Engineer: The target is a bacterial serine protease: MSALLAVEESIPHLARIADQLRQVTVEIRSPGGTGVGAGILWAPDLVVTNAHVARGSCVGVGLADERWIEAHLVVADRRMDLALFRIPRCGVAPAALGDSDTLRVGALVVALGHPLGLRRTLTAGVVHALGPARPGGRRFIHADVRLAPGNSGGPLADTAGQVVGMNTMIAGGLALAIPINDVGRFVASATASTT

The starting minibinder is: MADIERLARELEGADPEDVDEEFLNRFPGLDPPRIAEALERALERNGLDPDEFIDWGDFEEMLEGARRAVRAVRRRRAA

A model of the two together, with the target as the first chain:
């Protein structure tokens, strides 16, 4: 297998992953702000994003098919910088979730970005580091992907198209992402029905 | 006392030129989003709009804005 042929086989996979991410990446518009952020379609009726993106009990959610719907706050955890919103069931398959505990430095990751001002375009890079962003802090994914401020709250995915993190901020020139298993624990805690 | 609240109070009293990584290293366990929250609290308590100072998308730009924010807080408290 020539190196050129192997490269060609890899490129179609990234395009498929980009399409999958577009379907589960929502736009978030909070009242009173000019900036926008992103969110992850977690379930047919649930969107998760950063707490700093979604300020207030009611926000606008823009779906990939350009519908705008009203989302209502379930819970925010400002310590974790996470917020969970409920939406009317939207008929869109939710994000496929990976296992962020298995993610390794050097793993190829992808996200949607705004290179050259184009919305929801693919950016790709590698996991640069795993660990706290500051001494004594919680663990983050540090990824060498190009993001813009409006990408906060959106998904970081692996090469299988599974979401492994939530993009939060740029720090030290790298994307800082909350591991998706931490997001999953937050959502599970927030939606637990006592059984 | 929560570390976010302690940082917010220290930002309100800080010299703008001292607000740097070494200043923030005195607050272990606070990550960039929680540092931004502390700055937001300091600004709001002093009648200032956090969106004029905080770059939620880029931590290093937020730190530069934090120096401007601390300077503005000092002017409000001196007035």
């Amino acid at each position: 297998m020539s190196a050129l042929l192997a490269v060609e086989e890899s490129i179609p996979h990234l395009a498929r992953i980009a399409d999958q991410l577009r379907q589960v990446t929502v736009e978030i518009r909070s009242p009173g702000g000019t900036g926008v952020g992103a969110g992850i379609l977690w379930a047919p009726d649930l969107v998760v994003t950063n707490a700093h993106v979604a300020r207030g009990s009611c926000v606008g959610v823009g779906l990939a098919d350009e519908r705008w719907i009203e989302a209502h706050l379930v819970v925010a955890d400002r310590r974790m910088d996470l917020a969970l919103f409920r939406i009317p069931r939207c008929g869109v398959a939710p994000a496929a979730l990976g296992d962020s505990d298995t993610l390794r430095v050097g793993a190829l990751v992808v996200a949607l970005g705004h290179p050259l001002g184009l919305r929801r375009t693919l950016t790709a890079g590698v996991v640069h580091a795993l660990g706290p962003a500051r001494p004594g802090g919680r663990r983050f994914i540090h990824a060498d992907v190009r993001l813009a401020p409006g990408n906060s709250g959106g998904p970081l995915a692996d090469t299988a198209g599974q979401v492994v993190g939530m993009n939060t901020m740029i720090a030290g020139g790298l994307a800082l992402a909350i591991p998706i298993n931490d997001v999953g624990r937050f959502v599970a805690s927030a939606t637990a029905s006592t059984t | 006392m929560a570390d976010i609240e302690r940082l917010a109070r220290e930002l309100e009293g800080a010299d703008p030129e001292d607000v740097d990584e070494e200043f923030l290293n005195r607050f272990p366990g606070l990550d960039p989003p929680r540092i931004a929250e502390a700055l937001e609290r300091a600004l709001e308590r002093n009648g200032l709009d956090p969106d004029e100072f905080i770059d939620w998308g880029d931590f290093e730009e937020m730190l530069e804005g934090a120096r401007r924010a601390v300077r503005a807080v000092r002017r409000r408290r001196a007035a």

Analyst: The structures and outcomes here are all predictions, with no affinity measurements behind them.

Engineer: Binder Pro32, in helix 3, rests against target Ala133, Arg134 and Leu176. What does P32A do?

Analyst: Predicted affinity falls, and the variant has no reliable placement on the target. Alanine probably lacks the ring's packing surface and rigidity.

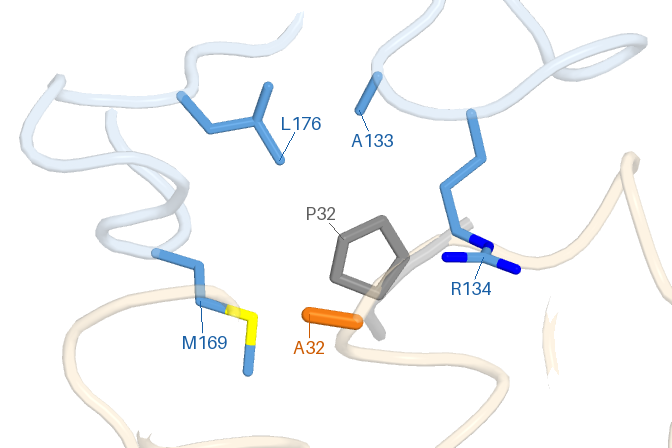
P32A laid onto the baseline pose near target Ala133, Arg134 and Leu176, with the old side chain gray, the new one orange and target residues blue. Here and below, any dashes link polar atoms that lie close in one sampled model; only those that persist from model to model count as bonds in the text.

Engineer: And D31L? This binder loop aspartate lies against target Phe140 and forms a salt bridge with Arg138.

Analyst: The predicted effect is negative. The binding pose becomes uncertain, perhaps because leucine cannot pair with the arginine's charge.

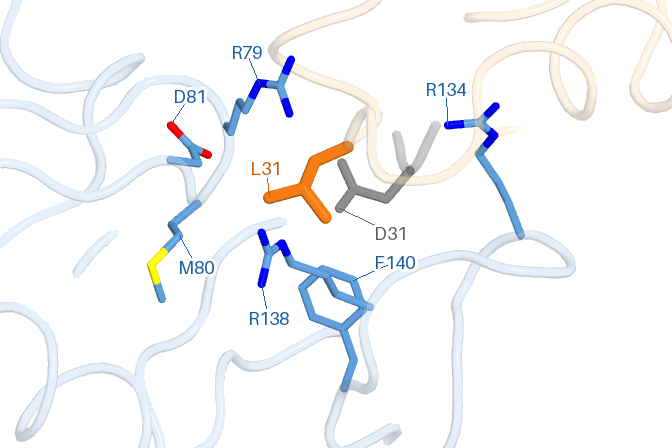
D31L beside target Arg138 and Phe140.

Engineer: D58F replaces a binder loop aspartate that touches target Ile170. How does it fare?

Analyst: It is less likely to bind, by the model, and has no dependable pose. Despite the hydrophobic neighbour, a bulky ring may fit this loop poorly.

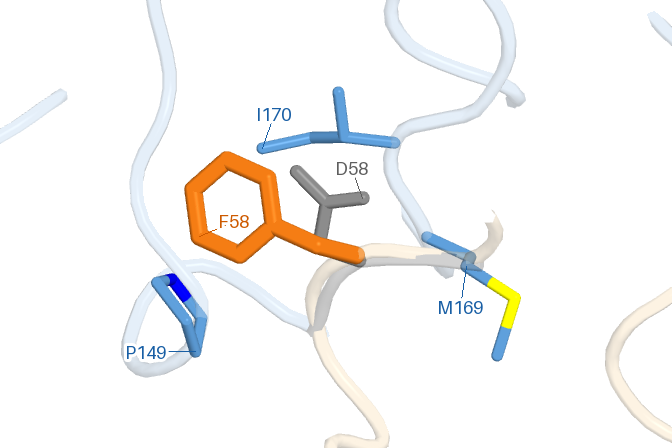
D58F with target Pro149, Met169 and Ile170.

Engineer: What about R34E? Binder Arg34, in helix 3, touches target Arg79 and sits near Arg138.

Analyst: Predicted affinity rises sharply, making this the baseline. Glu34 stays against target Arg79 and forms a salt bridge with it. The likely reason is that repulsion between arginines gives way to attraction.

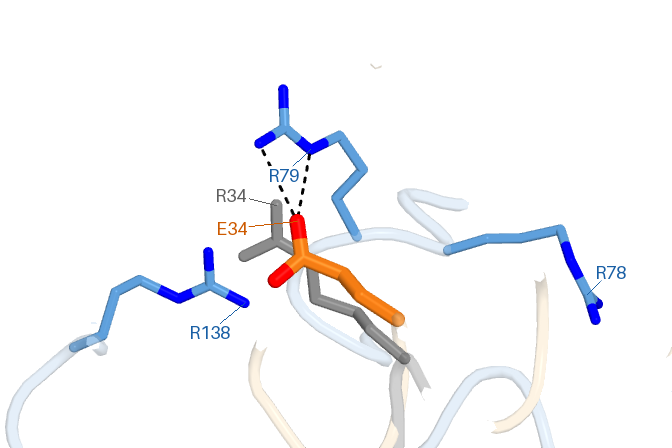
R34E among target Arg78, Arg79 and Arg138.

Engineer: Next door, binder Pro33 sits against Asp81 on a target strand. What happens with P33N?

Analyst: It is predicted to destabilize the complex greatly, leaving the pose unresolved. Proline may shape the start of helix 3 in a way that flexible asparagine cannot.

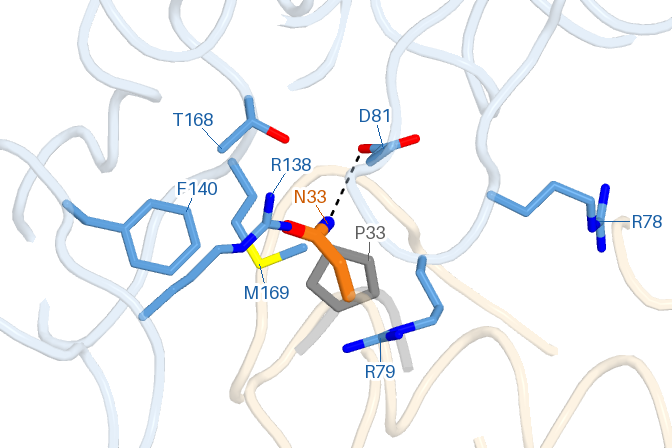
P33N near target Asp81, Phe140 and Met169.

Engineer: Binder Ile35, in the same helix, leans on target Arg134. How about I35W?

Analyst: Predicted affinity falls steeply. Tryptophan finds no lasting contact, binder Leu30 and Pro32 lose their hold on Arg134, and binder Asp58 leaves target Ile170. The large ring probably disturbs the local fit.

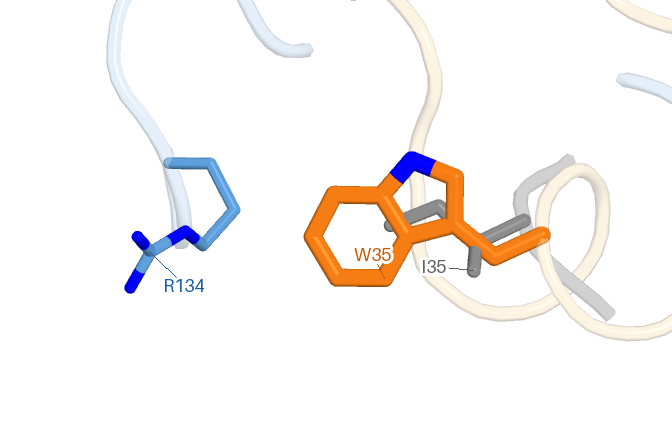
I35W beside target Arg134.

Engineer: In helix 4, binder Phe59 touches target Arg134 and Ala171 and shares a backbone hydrogen bond with Ile170. What does F59Q give?

Analyst: A strongly negative predicted effect, with no trustworthy pose. Glutamine could make the same backbone bond, so the missing aromatic packing is the likelier cause.

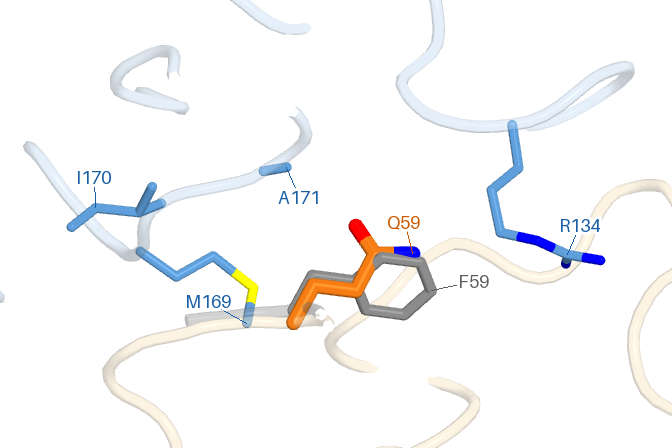
F59Q with target Arg134, Ile170 and Ala171.

Engineer: And F59R, replacing that same ring beside target Arg134 and Ala171?

Analyst: The variant is far less likely to bind, by the model, and its placement is unclear. Both replacements suggest a need for the hydrophobic ring, and arginine may also repel Arg134.

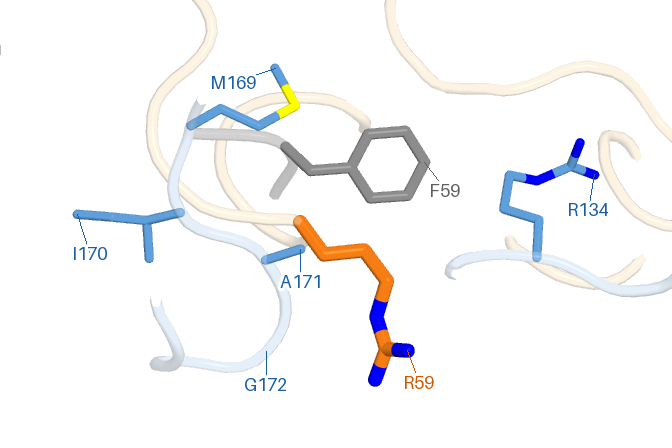
F59R laid onto the baseline pose near target Arg134, Ile170 and Ala171.

Engineer: Binder Glu60 hydrogen-bonds to the backbone of target Gly172. What follows from E60P?

Analyst: A large fall in predicted affinity, without a settled pose. Proline cannot supply that side-chain bond and may distort helix 4.

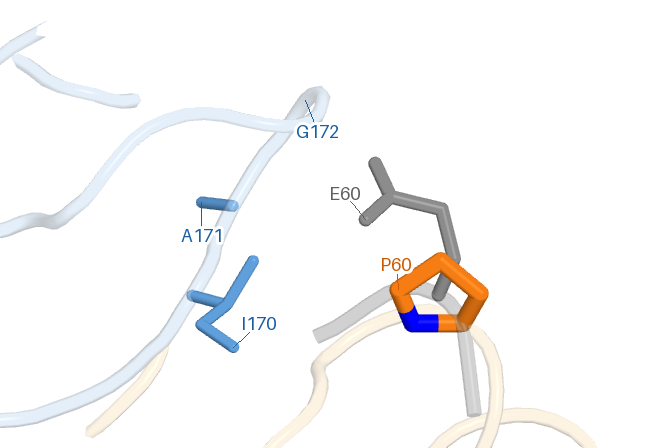
E60P alongside target Ile170, Ala171 and Gly172.

Engineer: G29S changes a binder loop glycine whose backbone bonds to that of target Pro135. What is the result?

Analyst: It is predicted to destabilize the complex severely. Serine only grazes target Pro135, Gly136 and Gly137, and the bond disappears. The loop may need a conformation that glycine adopts more easily.

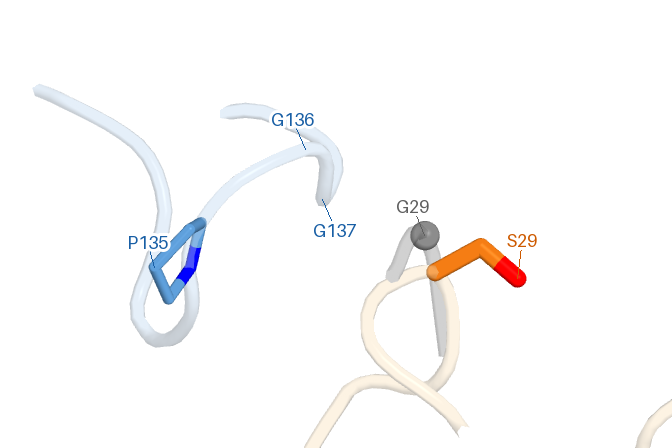
G29S by target Pro135, Gly136 and Gly137.

Engineer: Binder Trp56, in a loop, lies against target His52. How does W56D compare?

Analyst: Predicted affinity falls. Asp56 still touches His52 and gains a salt bridge to target Arg55, while binder Glu34 loses its bridge to target Arg79. The new charge pair apparently cannot make up for the ring.

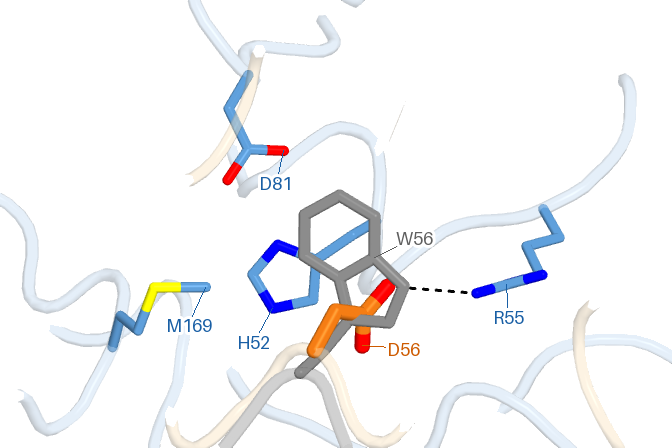
W56D near target His52 and Arg55.

Engineer: What if that tryptophan against target His52 becomes tyrosine, W56Y?

Analyst: The predicted effect is strongly positive, and this becomes the baseline. Tyr56 contacts both target His52 and Arg55, and binder Asn25 reaches target Pro135, although the Glu34 bridge to Arg79 is lost here too. A smaller aromatic ring seems to fit better.

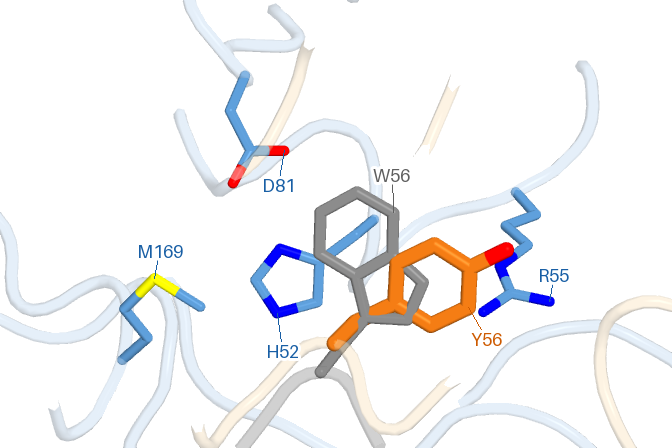
W56Y near target His52 and Arg55.

Engineer: Binder Phe27, in a loop, bonds to target Arg134 through its backbone. What does F27L do?

Analyst: It makes binding less likely, by the model. Leucine hardly reaches Arg134, and binder Asn25 slips off target Pro135. The ring may help position this loop.

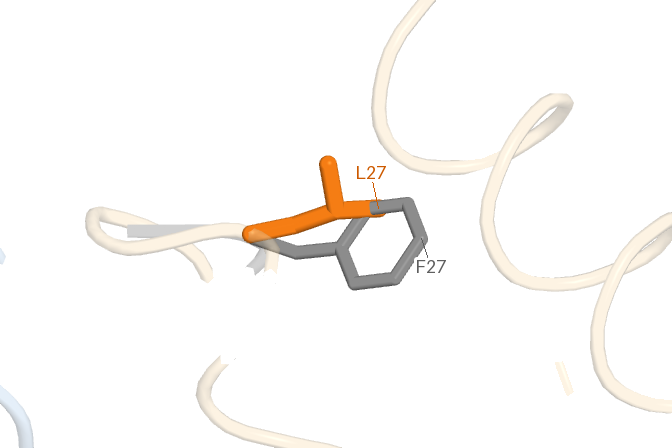
F27L, with no target residue close enough to be drawn.

Engineer: And Y56N, replacing the tyrosine against target His52 and Arg55?

Analyst: Predicted affinity falls a long way. Asparagine keeps only the His52 contact, and binder Asn25 and Phe59 let go of target Arg134. As with aspartate, a small polar group probably offers too little surface.

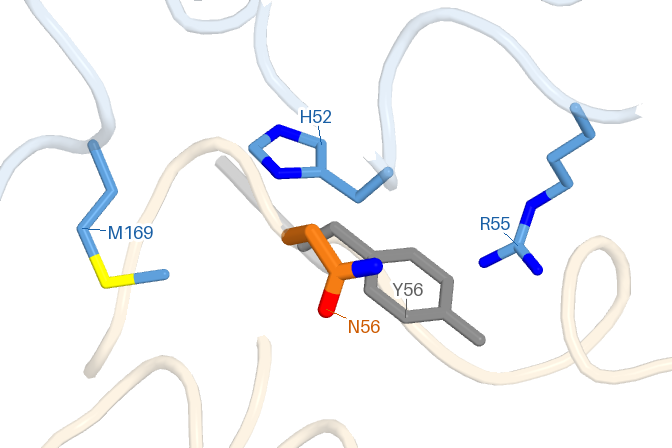
Y56N with target His52, Arg55 and Met169.

Engineer: In helix 2, binder Leu24 makes a backbone hydrogen bond to target Arg134. What about L24Y?

Analyst: Predicted affinity is essentially unchanged, so the baseline keeps leucine. The bond persists, plausibly because it needs no particular side chain, though binder Asn25 loses its contacts with target Arg134 and Pro135.

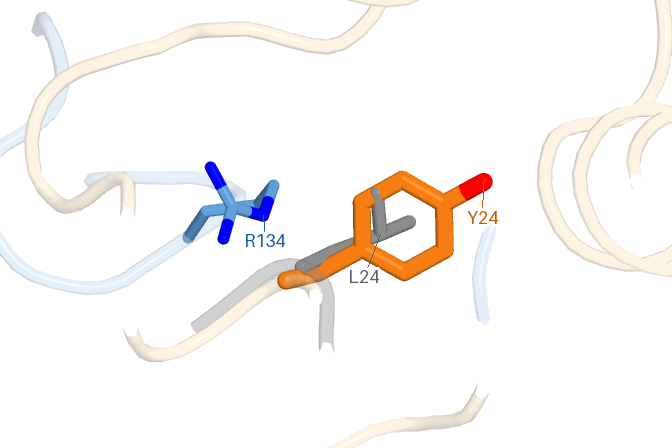
L24Y beside target Arg134.

Engineer: Binder Glu40, in helix 3, has a salt bridge with target Arg78. How does E40D fare?

Analyst: The predicted effect is negative. Asp40 bridges to both target Arg55 and Arg78, but binder Asn25 and Gly29 lose their hydrogen bonds to target Arg134 and Pro135. The shorter side chain may pull the binder away from that loop.

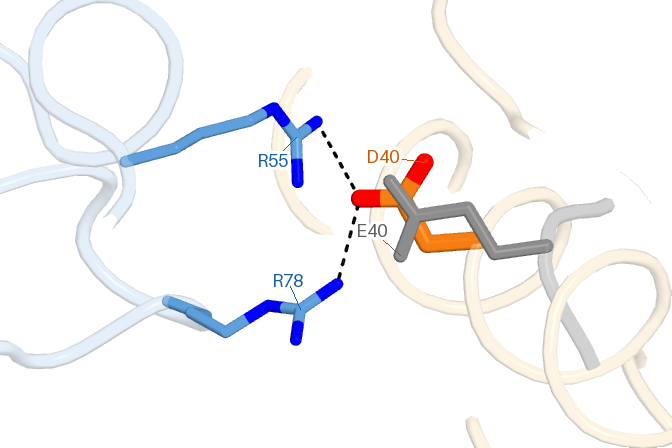
E40D with target Arg55 and Arg78.

Engineer: What does L24F do at the binder leucine whose backbone bonds to target Arg134?

Analyst: Its predicted effect is about neutral, and the baseline stands. The backbone bond survives while binder Asn25 again loses its contacts, suggesting that position 24 tolerates rings without benefiting from them.

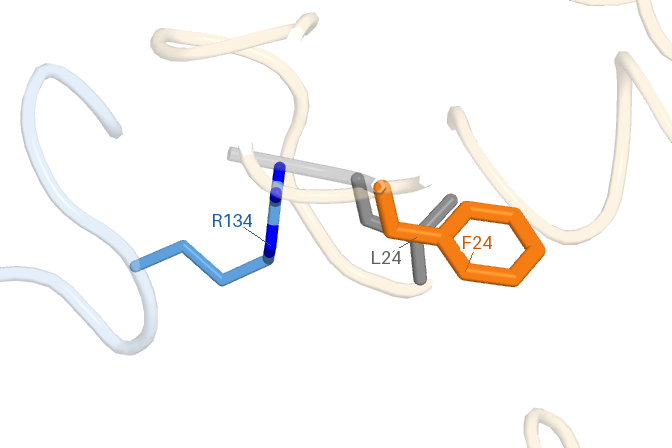
L24F beside target Arg134.

Engineer: Binder Gly57, in a loop, pairs backbone to backbone with target Ile170. What happens with G57D?

Analyst: It is predicted to stabilize the complex and joins the baseline. Asp57 keeps that pairing, hydrogen-bonds to target His52 and Ser152, and touches Pro149. Binder Tyr56 also gains a backbone bond to His52. Aspartate probably reaches polar partners that glycine leaves unused.

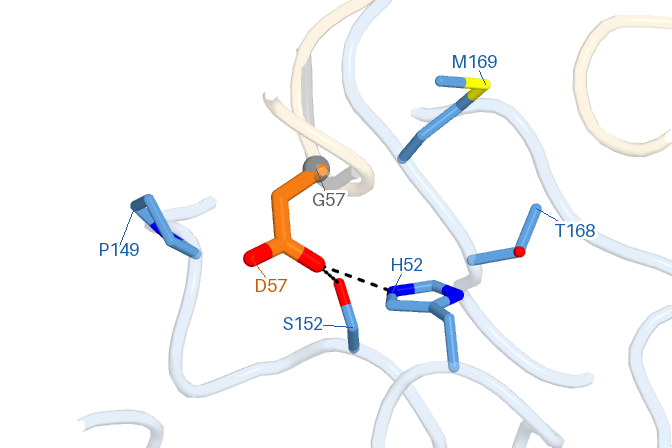
G57D among target His52, Pro149 and Ser152.

Engineer: Which design is best overall?

Analyst: R34E+W56Y+G57D, with a confidently modelled interface and predicted affinity far above the start. Its sequence is: MADIERLARELEGADPEDVDEEFLNRFPGLDPPEIAEALERALERNGLDPDEFIDYDDFEEMLEGARRAVRAVRRRRAA

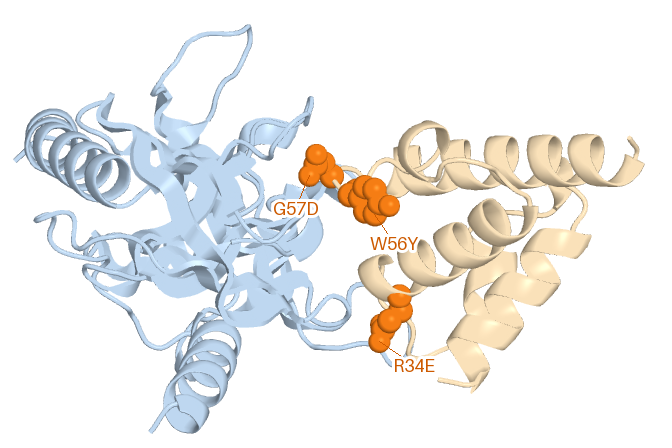
The final complex, with the target pale blue, the binder pale orange and the side chains changed by R34E+W56Y+G57D as orange spheres.

Engineer: What does this target want from a binder?

Analyst: The predictions favor acidic side chains facing its loop arginines. In the final design, binder Asp31 and Glu34 pair with target Arg138, Glu37 with Arg79, Glu40 with Arg78, and Asp51 with Arg55. Near target His52, they favor an aromatic ring at binder position 56, tyrosine over tryptophan, followed by a hydrogen-bonding Asp57. They also favor keeping binder Phe59 and Glu60 along the target's Met169 to Gly172 stretch, and Phe27, Gly29, Pro32, Pro33 and Ile35, which probably maintain the binder's shape and fit.

Binder position 24 tolerates either ring tried. By the model, the things to avoid are positive charge at 34, small polar residues at 56, polar replacements at 59, bulky rings at 35 or 58, and proline at 60. An extra salt bridge does not ensure higher predicted affinity, as aspartate at 40 or 56 shows.